The target is CyaY, a bacterial iron donor protein. Its sequence is: MDDAEFDHVARDELRNLEDAFEGIDPDEVEVSTSDGVLRLDLRDGTRIVINSHRAARQIWMAAVASAWHFDPAGEGVWRAPKTGEELRPTLQRLLQERIGLALSL

The site is an acidic patch formed by two loops, the strands beside them and the end of a helix. The binder is an antibody Fv, with heavy (HC) and light (LC) chains each numbered sequentially. It starts as: VH: QVQLVQSGAEVKKPGSSVKVSCKASGYTFTSFRIHWVRQAPGQGLEWMGVINPRFGSADYNQRFKGRVTITADESTSTAYMELSSLRSEDTAVYYCARRDRVLKAFAYWGQGTLVTVSS VL: DIVMTQTPLSLSVTPGQPASISCRSSRSVVSTDGTYLLHWYLQKPGQSPQLLIYKASNRFIGVPDRFSGSGSGTDFTLKISRVEAEDVGVYYCSQILRSVRTFGQGTKLEIK

Folding the sequences together gives this model.
């Protein structure tokens, strides 16, 4: 996957994730994007940061004391190579665990 | 009991700046955002922006971006709104407000601060 | 931004008569959990705004039962079954679902 293709698929995923919060009360999750970084500020004080890393061909997510590095796995799926964890289900789990928010991604 | 107490009225000249304070009590200051809303004489309510004291992060109504700065001081449980390059159109009562966590509405309002901009 | 449109902008009512105020949003104000993030405030003369109705239809504590809110999607109504002198002021609807929170223009209620 070349730089242009990676940038396209990663940008699309970050945009889709941002759009998924459009119907969520900002007091539950405040969403902001700056310089290609998606930040989610949860009501419990947790901050989740999601961005792309071109050189690694990955999307990275960090929350609390954990971090995930997701490879593009085709069909809009992003998967951590060692654990098999996928970006969207992992983010859904974090939201449910931290603030009890049920969001379908 | 949640209380928001604002600084007193101010008279300012065009081109100057004003900084209004909002001291919060009766709750954990960093657990709730503080919003700022203004009301020009005879006019409606206009949302200006919000501060999240936990992160020190602010969001602004685009209409005021570039002239408004909203901050918070955790040590004094006080939020601030600073409006620069004042014009006569900025004459208004400025309110701070907080949402109730359960009701999701602005249940708590400061008493308002009149800022008069005149030459 | 979501535009909140109130009608009427002014209302003159004989005491004991009903009043009705409409609020329409340019987009849905329903969160994904089905909660209406649409609220009503009353600003009495010389006072700060006070919460009247939250989540479209719930009266805030201490608000008389002559006040009721209803509506869904983008169309909401505040009703006062019997207007009293203490009800004078300006009524605002508001939404807080989007990043920019917005208010309706206000409806001034006066007694004839």
């Amino acid at each position: 996957m070349d730089d242009a293709e990676f940038d396209h698929v990663a940008r699309d995923e970050l945009r889709n994730l941002e759009d998924a919060f459009e119907g969520i009360d900002p007091d539950e999750v405040e969403v902001s994007t700056s310089d290609g970084v998606l930040r989610l500020d949860l009501r419990d004080g947790t901050r989740i940061v999601i961005n792309s890393h071109r050189a690694a061909r990955q999307i990275w997510m960090a929350a609390v004391a954990s971090a995930w590095h997701f490879d593009p796995a085709g069909e809009g799926v992003w998967r951590a190579p060692k654990t098999g964890e996928e970006l969207r289900p992992t983010l859904q789990r974090l939201l449910q665990e931290r603030i009890g928010l049920a969001l379908s991604l | 009991q949640v209380q928001l107490v604002q600084s007193g009225a101010e008279v300012k000249k065009p081109g100057s700046s004003v900084k209004v304070s909002c001291k919060a009590s009766g709750y954990t200051f960093t657990s709730f955002r503080i919003h700022w809303v203004r009301q020009a004489p005879g006019q409606g309510l206009e949302w200006m922006g919000v501060i999240n004291p936990r992160f020190g992060s602010a969001d602004y109504n685009q209409r005021f971006k570039g002239r408004v700065t909203i901050t918070a001081d955790e040590s004094t449980s006080t939020a601030y709104m600073e409006l620069s390059s004042l014009r006569s159109e900025d004459t208004a009562v400025y309110y701070c407000a907080r949402r109730d966590r359960v009701l999701k509405a602005f249940a708590y309002w400061g008493q308002g601060t009149l800022v008069t901009v005149s030459s | 931004d979501i535009v909140m449109t109130q009608t009427p902008l002014s209302l003159s009512v004989t005491p004991g008569q009903p009043a009705s105020i409409s609020c329409r949003s340019s987009r849905s104000v329903v969160s994904t959990d089905g909660t209406y993030l649409l609220h009503w405030y009353l600003q009495k003369p010389g006072q700060s705004p006070q919460l009247l109705i939250y989540k479209a239809s719930n009266r805030f504590i201490g608000v008389p039962d002559r006040f009721s809110g209803s509506g869904s999607g983008t169309d909401f109504t505040l009703k006062i079954s019997r207007v009293e002198a203490e009800d004078v002021g300006v009524y605002y609807c508001s939404q807080i679902l989007r990043s920019v929170r917005t208010f309706g223009q206000g409806t001034k209620l006066e007694i004839k």

Binder residues always carry HC or LC, and all others belong to the target, whose site spans Glu22 to Ser32 and Asp41 to Arg47. Every structure here is modelled, and every verdict on binding is a prediction drawn from those models, not a measurement. Each trial edits the best design so far, called the reference.

## Trial 1

Problem: What is the net effect of lysine in place of HC Asn52 and histidine in place of LC Leu37?

Solution: A net loss in predicted binding. In the reference, HC Asn52 has no steady contact and LC Leu37 rests against Asp25. The variant cannot be placed reliably on the target, so contacts cannot tell which edit is responsible.

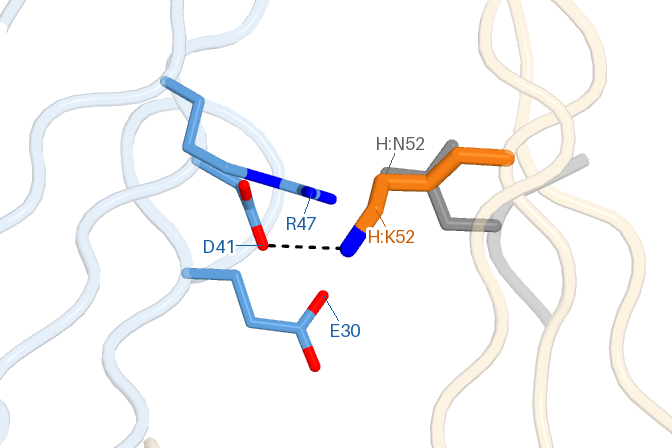
Lysine in place of HC Asn52 near Glu30, Asp41 and Arg47, with the old side chain gray, the new one orange and target residues blue. Dashes in these pictures mark polar contacts in a single prediction; only those that persist from model to model count as bonds in the text.

## Trial 2

Problem: True or false: glycine in place of HC Phe55, with arginine in place of LC Leu37, changes binding very little.

Solution: False; predicted binding improves, and this becomes the reference. HC Phe55 lies against Asp41, Gly45 and Arg47, whereas glycine hydrogen-bonds to Arg47 through its backbone. LC Arg37 turns simple packing against the acidic Asp25 into a salt bridge.

HC Arg33 shifts a salt bridge from Asp27 to Asp41, HC Asn52 gains a hydrogen bond to Asp41, and HC Lys104 loses its bridge to Glu28. Either edit could account for the gain.

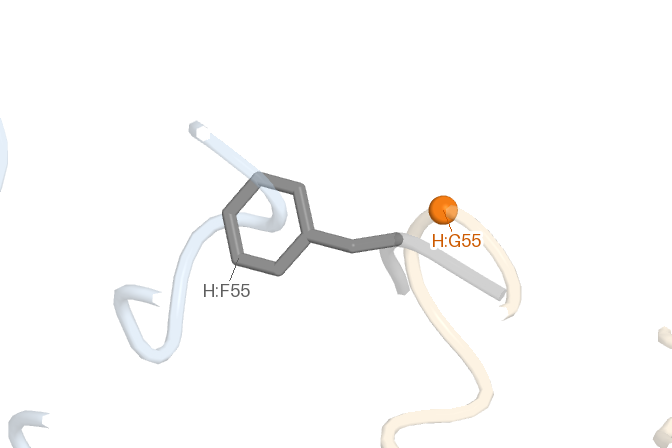
Glycine in place of HC Phe55, with the old binder laid onto the new pose.

## Trial 3

Problem: Is alanine in place of HC Gly55, with glutamate in place of HC Asp59, an upgrade?

Solution: No, it is a predicted downgrade. Alanine touches Gly45 but gives up the backbone bond to Arg47. Glutamate stays against Glu30 and adds a hydrogen bond to Ser32. The lost backbone bond may outweigh these gains, though neither edit is tested alone.

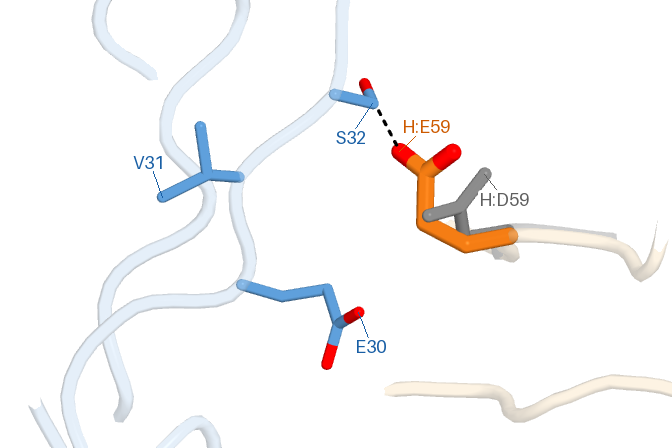
Glutamate in place of HC Asp59, beside Glu30, Val31 and Ser32.

## Trial 4

Problem: With phenylalanine in place of LC Leu97, does the binder hold more tightly or more loosely?

Solution: More tightly, by prediction, and the edit is carried forward. Leucine meets only Gly23, while the ring covers Gly23, Ile24, Asp25 and Pro26. LC Thr32 also gains a hydrogen bond to the Gly23 backbone. Some packing is lost elsewhere, but a broad aromatic face seems to suit this loop.

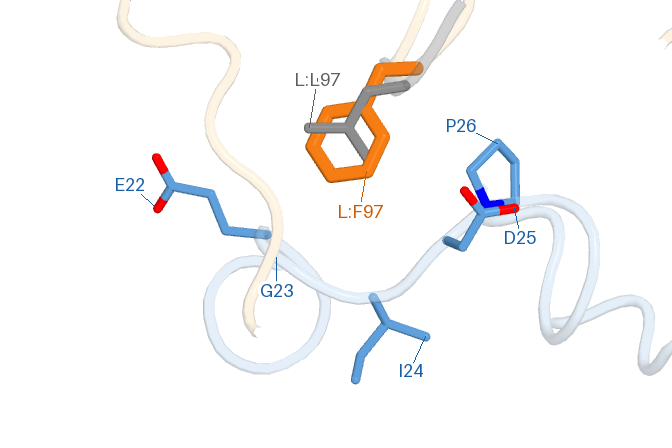
Phenylalanine in place of LC Leu97, beside Glu22 through Pro26.

## Trial 5

Problem: Does a variant with aspartate in place of HC Arg54 and methionine in place of LC Phe97 retain, exceed or fall short of the reference's binding?

Solution: It is predicted to fall far short. Methionine, like leucine, reaches only Gly23. Aspartate trades contact with Asp44 for Gly45 and brings negative charge to an acidic loop. Both reduced coverage and repulsion may contribute.

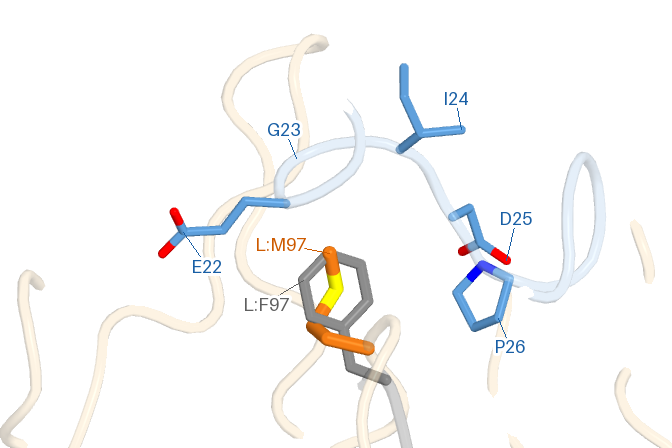
Methionine in place of LC Phe97, beside Glu22 through Pro26.

## Trial 6

Problem: Tyrosine in place of LC Arg37 makes a better binder. Agree or disagree?

Solution: Disagree; modelled binding is worse. Tyrosine hydrogen-bonds to Asp25 and lies against it and Pro26, but the salt bridge is gone, as is the bond from LC Ser31 to Gly23. Asp25 appears to prefer a positively charged partner here.

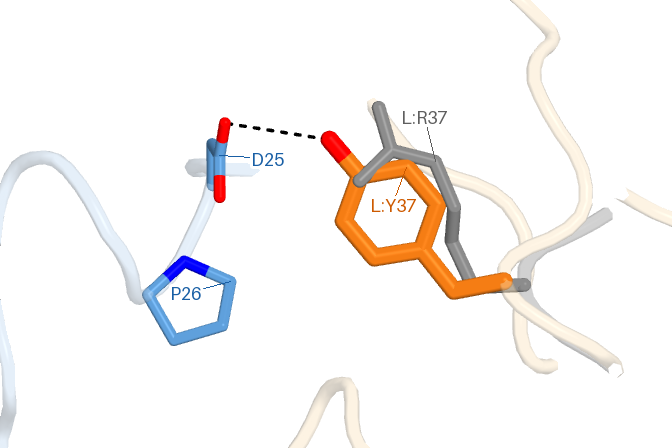
Tyrosine in place of LC Arg37, with Asp25 and Pro26.

## Trial 7

Problem: What is the net effect of glutamate in place of HC Asn52?

Solution: A large loss in predicted binding. Asparagine hydrogen-bonds to Asp41 and the Leu42 backbone, while the variant has no dependable pose. Glutamate cannot donate those bonds and probably repels Asp41.

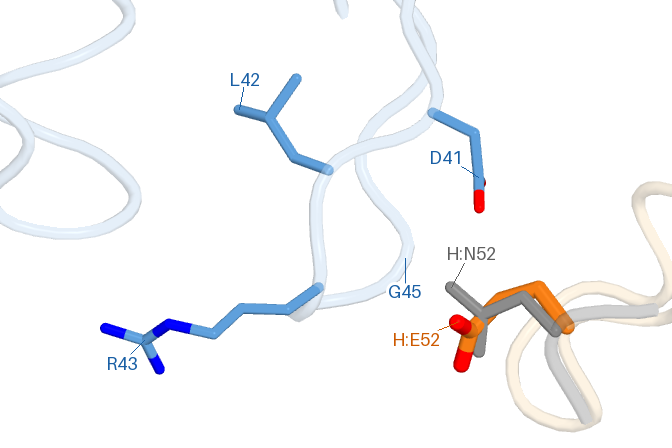
Glutamate in place of HC Asn52, laid onto the earlier design's pose near Asp41, Leu42, Arg43 and Gly45.

## Trial 8

Problem: True or false: tyrosine in place of HC Asp100 changes binding very little.

Solution: False; predicted binding deteriorates sharply. HC Asp100 makes no lasting contact with the target, yet the variant cannot be confidently positioned. Contacts do not explain this; the aspartate may support the shape of its loop, CDR-H3.

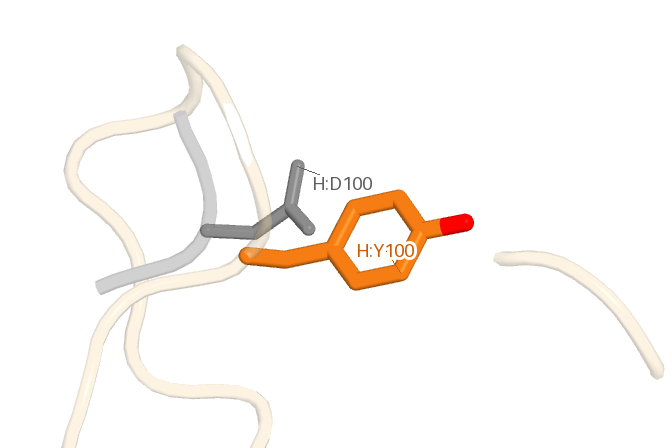
Tyrosine in place of HC Asp100, laid onto the earlier design's pose.

## Trial 9

Problem: Is asparagine in place of LC Ser31, with leucine in place of LC Arg37, an upgrade?

Solution: No, it is a steep predicted downgrade. Serine's hydrogen bond to the Gly23 backbone gives way to glancing contact, and leucine loses the Asp25 salt bridge. HC Lys104 also loses its bridge to Asp27. Removing several polar anchors from one loop likely explains the drop.

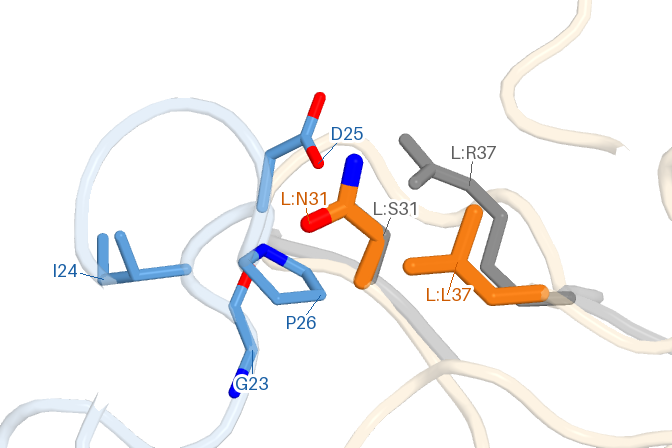
Asparagine in place of LC Ser31 and leucine in place of LC Arg37, beside Gly23 through Pro26.

## Trial 10

Problem: With phenylalanine in place of both HC Arg99 and LC Val30, is binding tighter or looser?

Solution: Looser, by prediction. HC Arg99 forms salt bridges with Asp25 and Asp27, while the ring merely leans on Asp27. LC Val30 grazes Gly23, and its replacement has no steady contact. HC Arg33 gains a bridge to Asp27 as HC Lys104 loses one. The net loss of charge pairing is a plausible cause, though the edits are not separated.

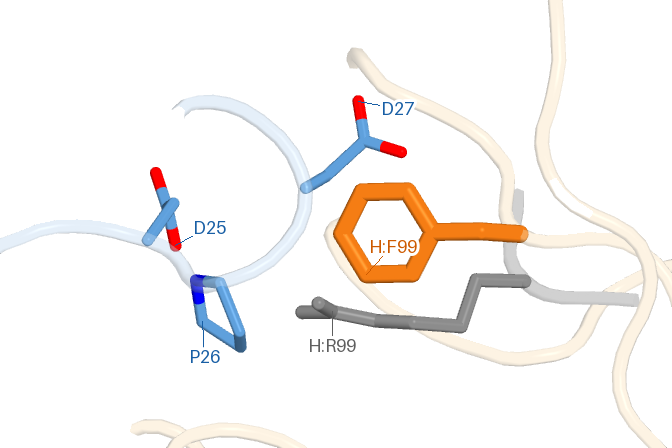
Phenylalanine in place of HC Arg99, with Asp25, Pro26 and Asp27.

## Trial 11

Problem: Does a variant with tryptophan in place of HC Asn52 and histidine in place of HC Arg54 match, exceed or fall short of the reference?

Solution: Its computed binding falls short. Tryptophan lies against Leu42, Arg43 and Gly45 without asparagine's hydrogen bonds, and histidine leaves Asp44 and only brushes Gly45. HC Arg33 swaps its Asp41 salt bridge for one with Glu30. Bulk seems a poor substitute for the polar network around Asp41, even with new hydrogen bonds from HC Ser57.

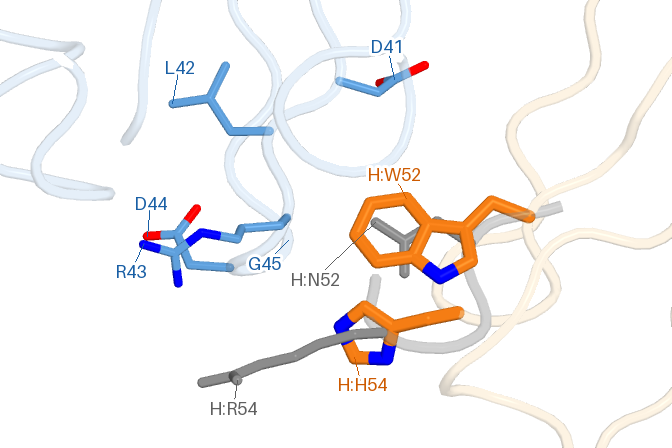
Tryptophan in place of HC Asn52 and histidine in place of HC Arg54, beside Asp41 through Gly45.

## Trial 12

Problem: Isoleucine in place of HC Arg54, with glycine in place of HC Ser57, makes a better binder. Agree or disagree?

Solution: Agree; it is predicted to bind better, and both edits enter the reference. Isoleucine sits against Asp44 as arginine does, while glycine only skims Asp41 and Arg47, where serine packs. No new contact explains the gain. The two edits may help their loop, CDR-H2, settle against the target.

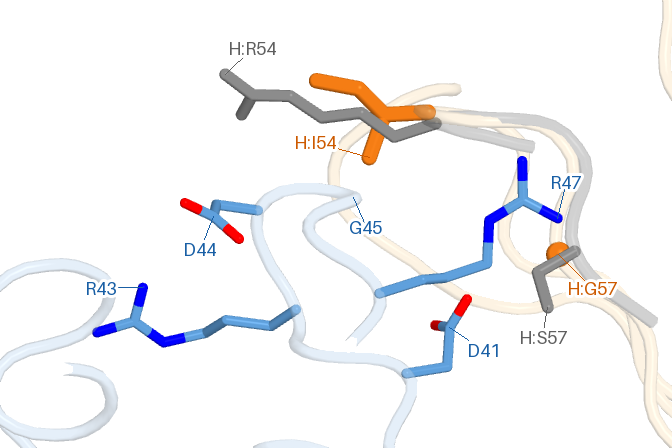
Isoleucine in place of HC Arg54 and glycine in place of HC Ser57, near Asp41, Asp44 and Arg47.

## Trial 13

Problem: What is the net effect of lysine in place of LC Arg27 and alanine in place of LC Phe60?

Solution: Essentially none on predicted binding, so the reference stands. Neither position holds the target steadily before or after, which probably explains the tolerance. LC Thr32 loses a hydrogen bond to Gly23 at no evident cost.

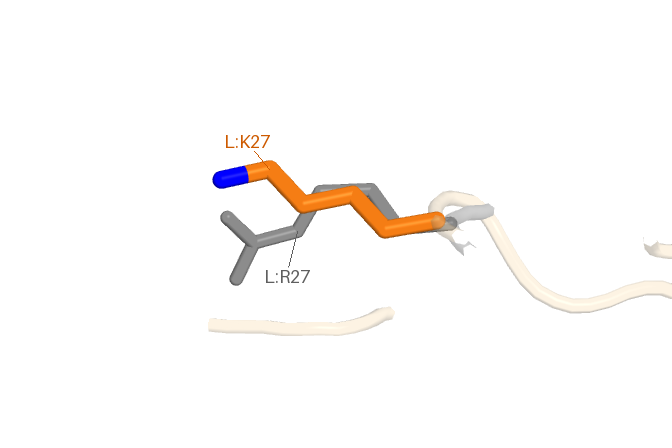
Lysine in place of LC Arg27.

## Trial 14

Problem: True or false: asparagine in place of HC Gly55, with histidine in place of HC Asp59, changes binding very little.

Solution: False; modelled binding deteriorates. Asparagine keeps the backbone bond to Arg47 and adds hydrogen bonds to Asp41 and Gly45. Histidine removes a negative charge beside Glu30 and also bonds to Asp41. However, the salt bridges from HC Arg33 to Asp41 and HC Lys104 to Asp25 disappear, and these may be worth more than the new bonds.

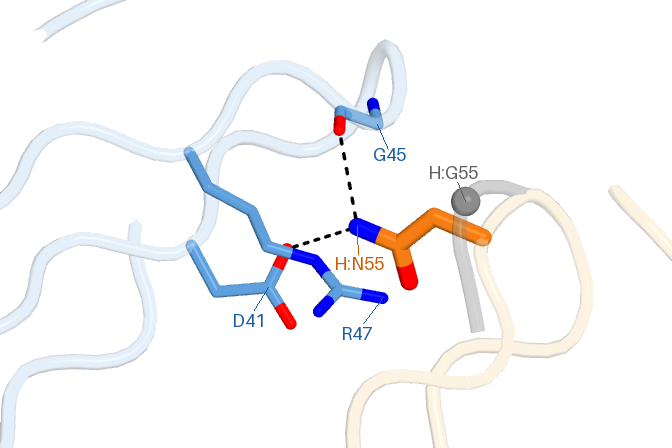
Asparagine in place of HC Gly55, with Asp41, Gly45 and Arg47.

## Trial 15

Problem: Is leucine in place of HC Arg33, with arginine in place of HC Lys104, an upgrade?

Solution: No, it is a severe predicted downgrade. HC Arg33 bridges to Asp41 and hydrogen-bonds to the backbones of Pro26, Asp27 and Asp41, while HC Lys104 pairs with Asp25 and Asp27. The variant has no trustworthy pose. Leucine is the likelier culprit because it removes a charge, but this trial does not isolate it.

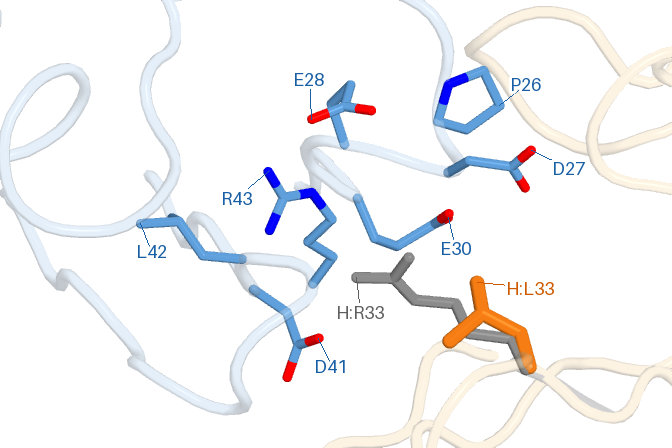
Leucine in place of HC Arg33, laid onto the earlier design's pose near Pro26, Asp27, Glu30 and Asp41.

## Trial 16

Problem: With tyrosine in place of HC Arg33, does the binder hold more tightly or more loosely?

Solution: Far more loosely, by prediction. This edit alone leaves the binder's placement uncertain. Tyrosine, like leucine, presumably cannot supply the charge and multiple hydrogen bonds with which arginine links Asp41 to the Pro26 and Asp27 backbone.

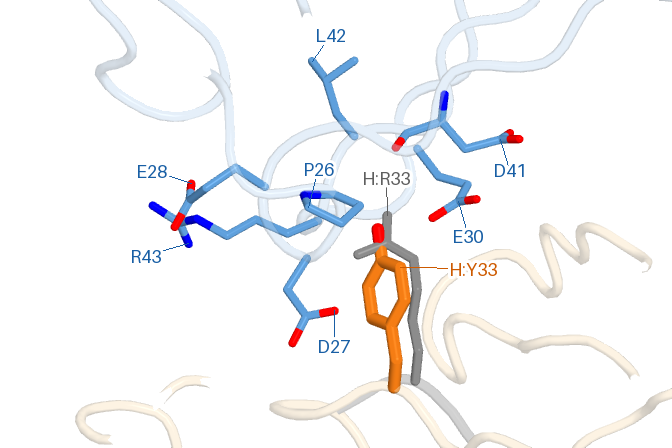
Tyrosine in place of HC Arg33, near Pro26, Asp27, Glu30 and Asp41.

## What the target wants

The best design comes from trial 12 and is predicted to bind far better than the start. It carries isoleucine in place of HC Arg54, glycine in place of both HC Phe55 and HC Ser57, arginine in place of LC Leu37 and phenylalanine in place of LC Leu97.

Its sequence is: VH: QVQLVQSGAEVKKPGSSVKVSCKASGYTFTSFRIHWVRQAPGQGLEWMGVINPIGGGADYNQRFKGRVTITADESTSTAYMELSSLRSEDTAVYYCARRDRVLKAFAYWGQGTLVTVSS VL: DIVMTQTPLSLSVTPGQPASISCRSSRSVVSTDGTYRLHWYLQKPGQSPQLLIYKASNRFIGVPDRFSGSGSGTDFTLKISRVEAEDVGVYYCSQIFRSVRTFGQGTKLEIK

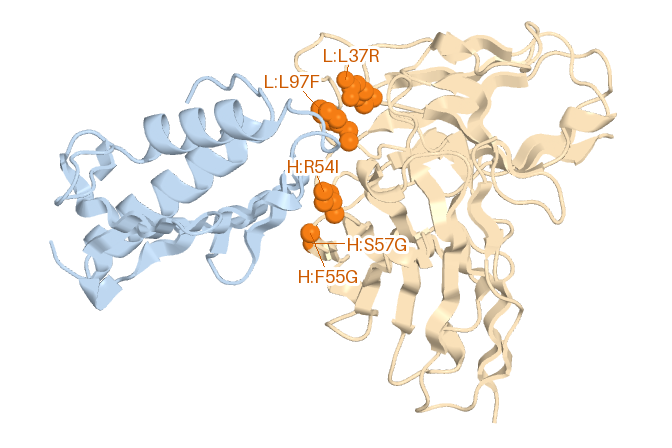
The whole final complex, with the target pale blue, the binder pale orange and side chains that differ from the start as orange spheres.

The predictions favor positive side chains facing the target's acids. HC Arg33 pairs with Asp41, HC Arg99 and HC Lys104 with Asp25 and Asp27, and LC Arg37 with Asp25. Single edits support HC Arg33 and LC Arg37 most directly. LC Arg98 and LC Arg101 bridge to Glu22 and Glu30 respectively, but are untested.

They also favor a compact hydrogen-bond donor at HC Asn52 and an aromatic face at LC Phe97, with the small polar LC Ser31 and LC Thr32 holding the Gly23 backbone. HC Ile54, HC Gly55 and HC Gly57 suit the stretch from Asp41 to Arg47, although that evidence comes only from paired edits.

They disfavor new acids near Asp41 and Asp44, neutral replacements for the salt-bridging arginines, and extra hydrogen bonds gained at the expense of existing salt bridges. Residues without steady contacts need care too: the edits at LC Arg27 and LC Phe60 are tolerated, but tyrosine in place of HC Asp100 is predicted to weaken binding greatly.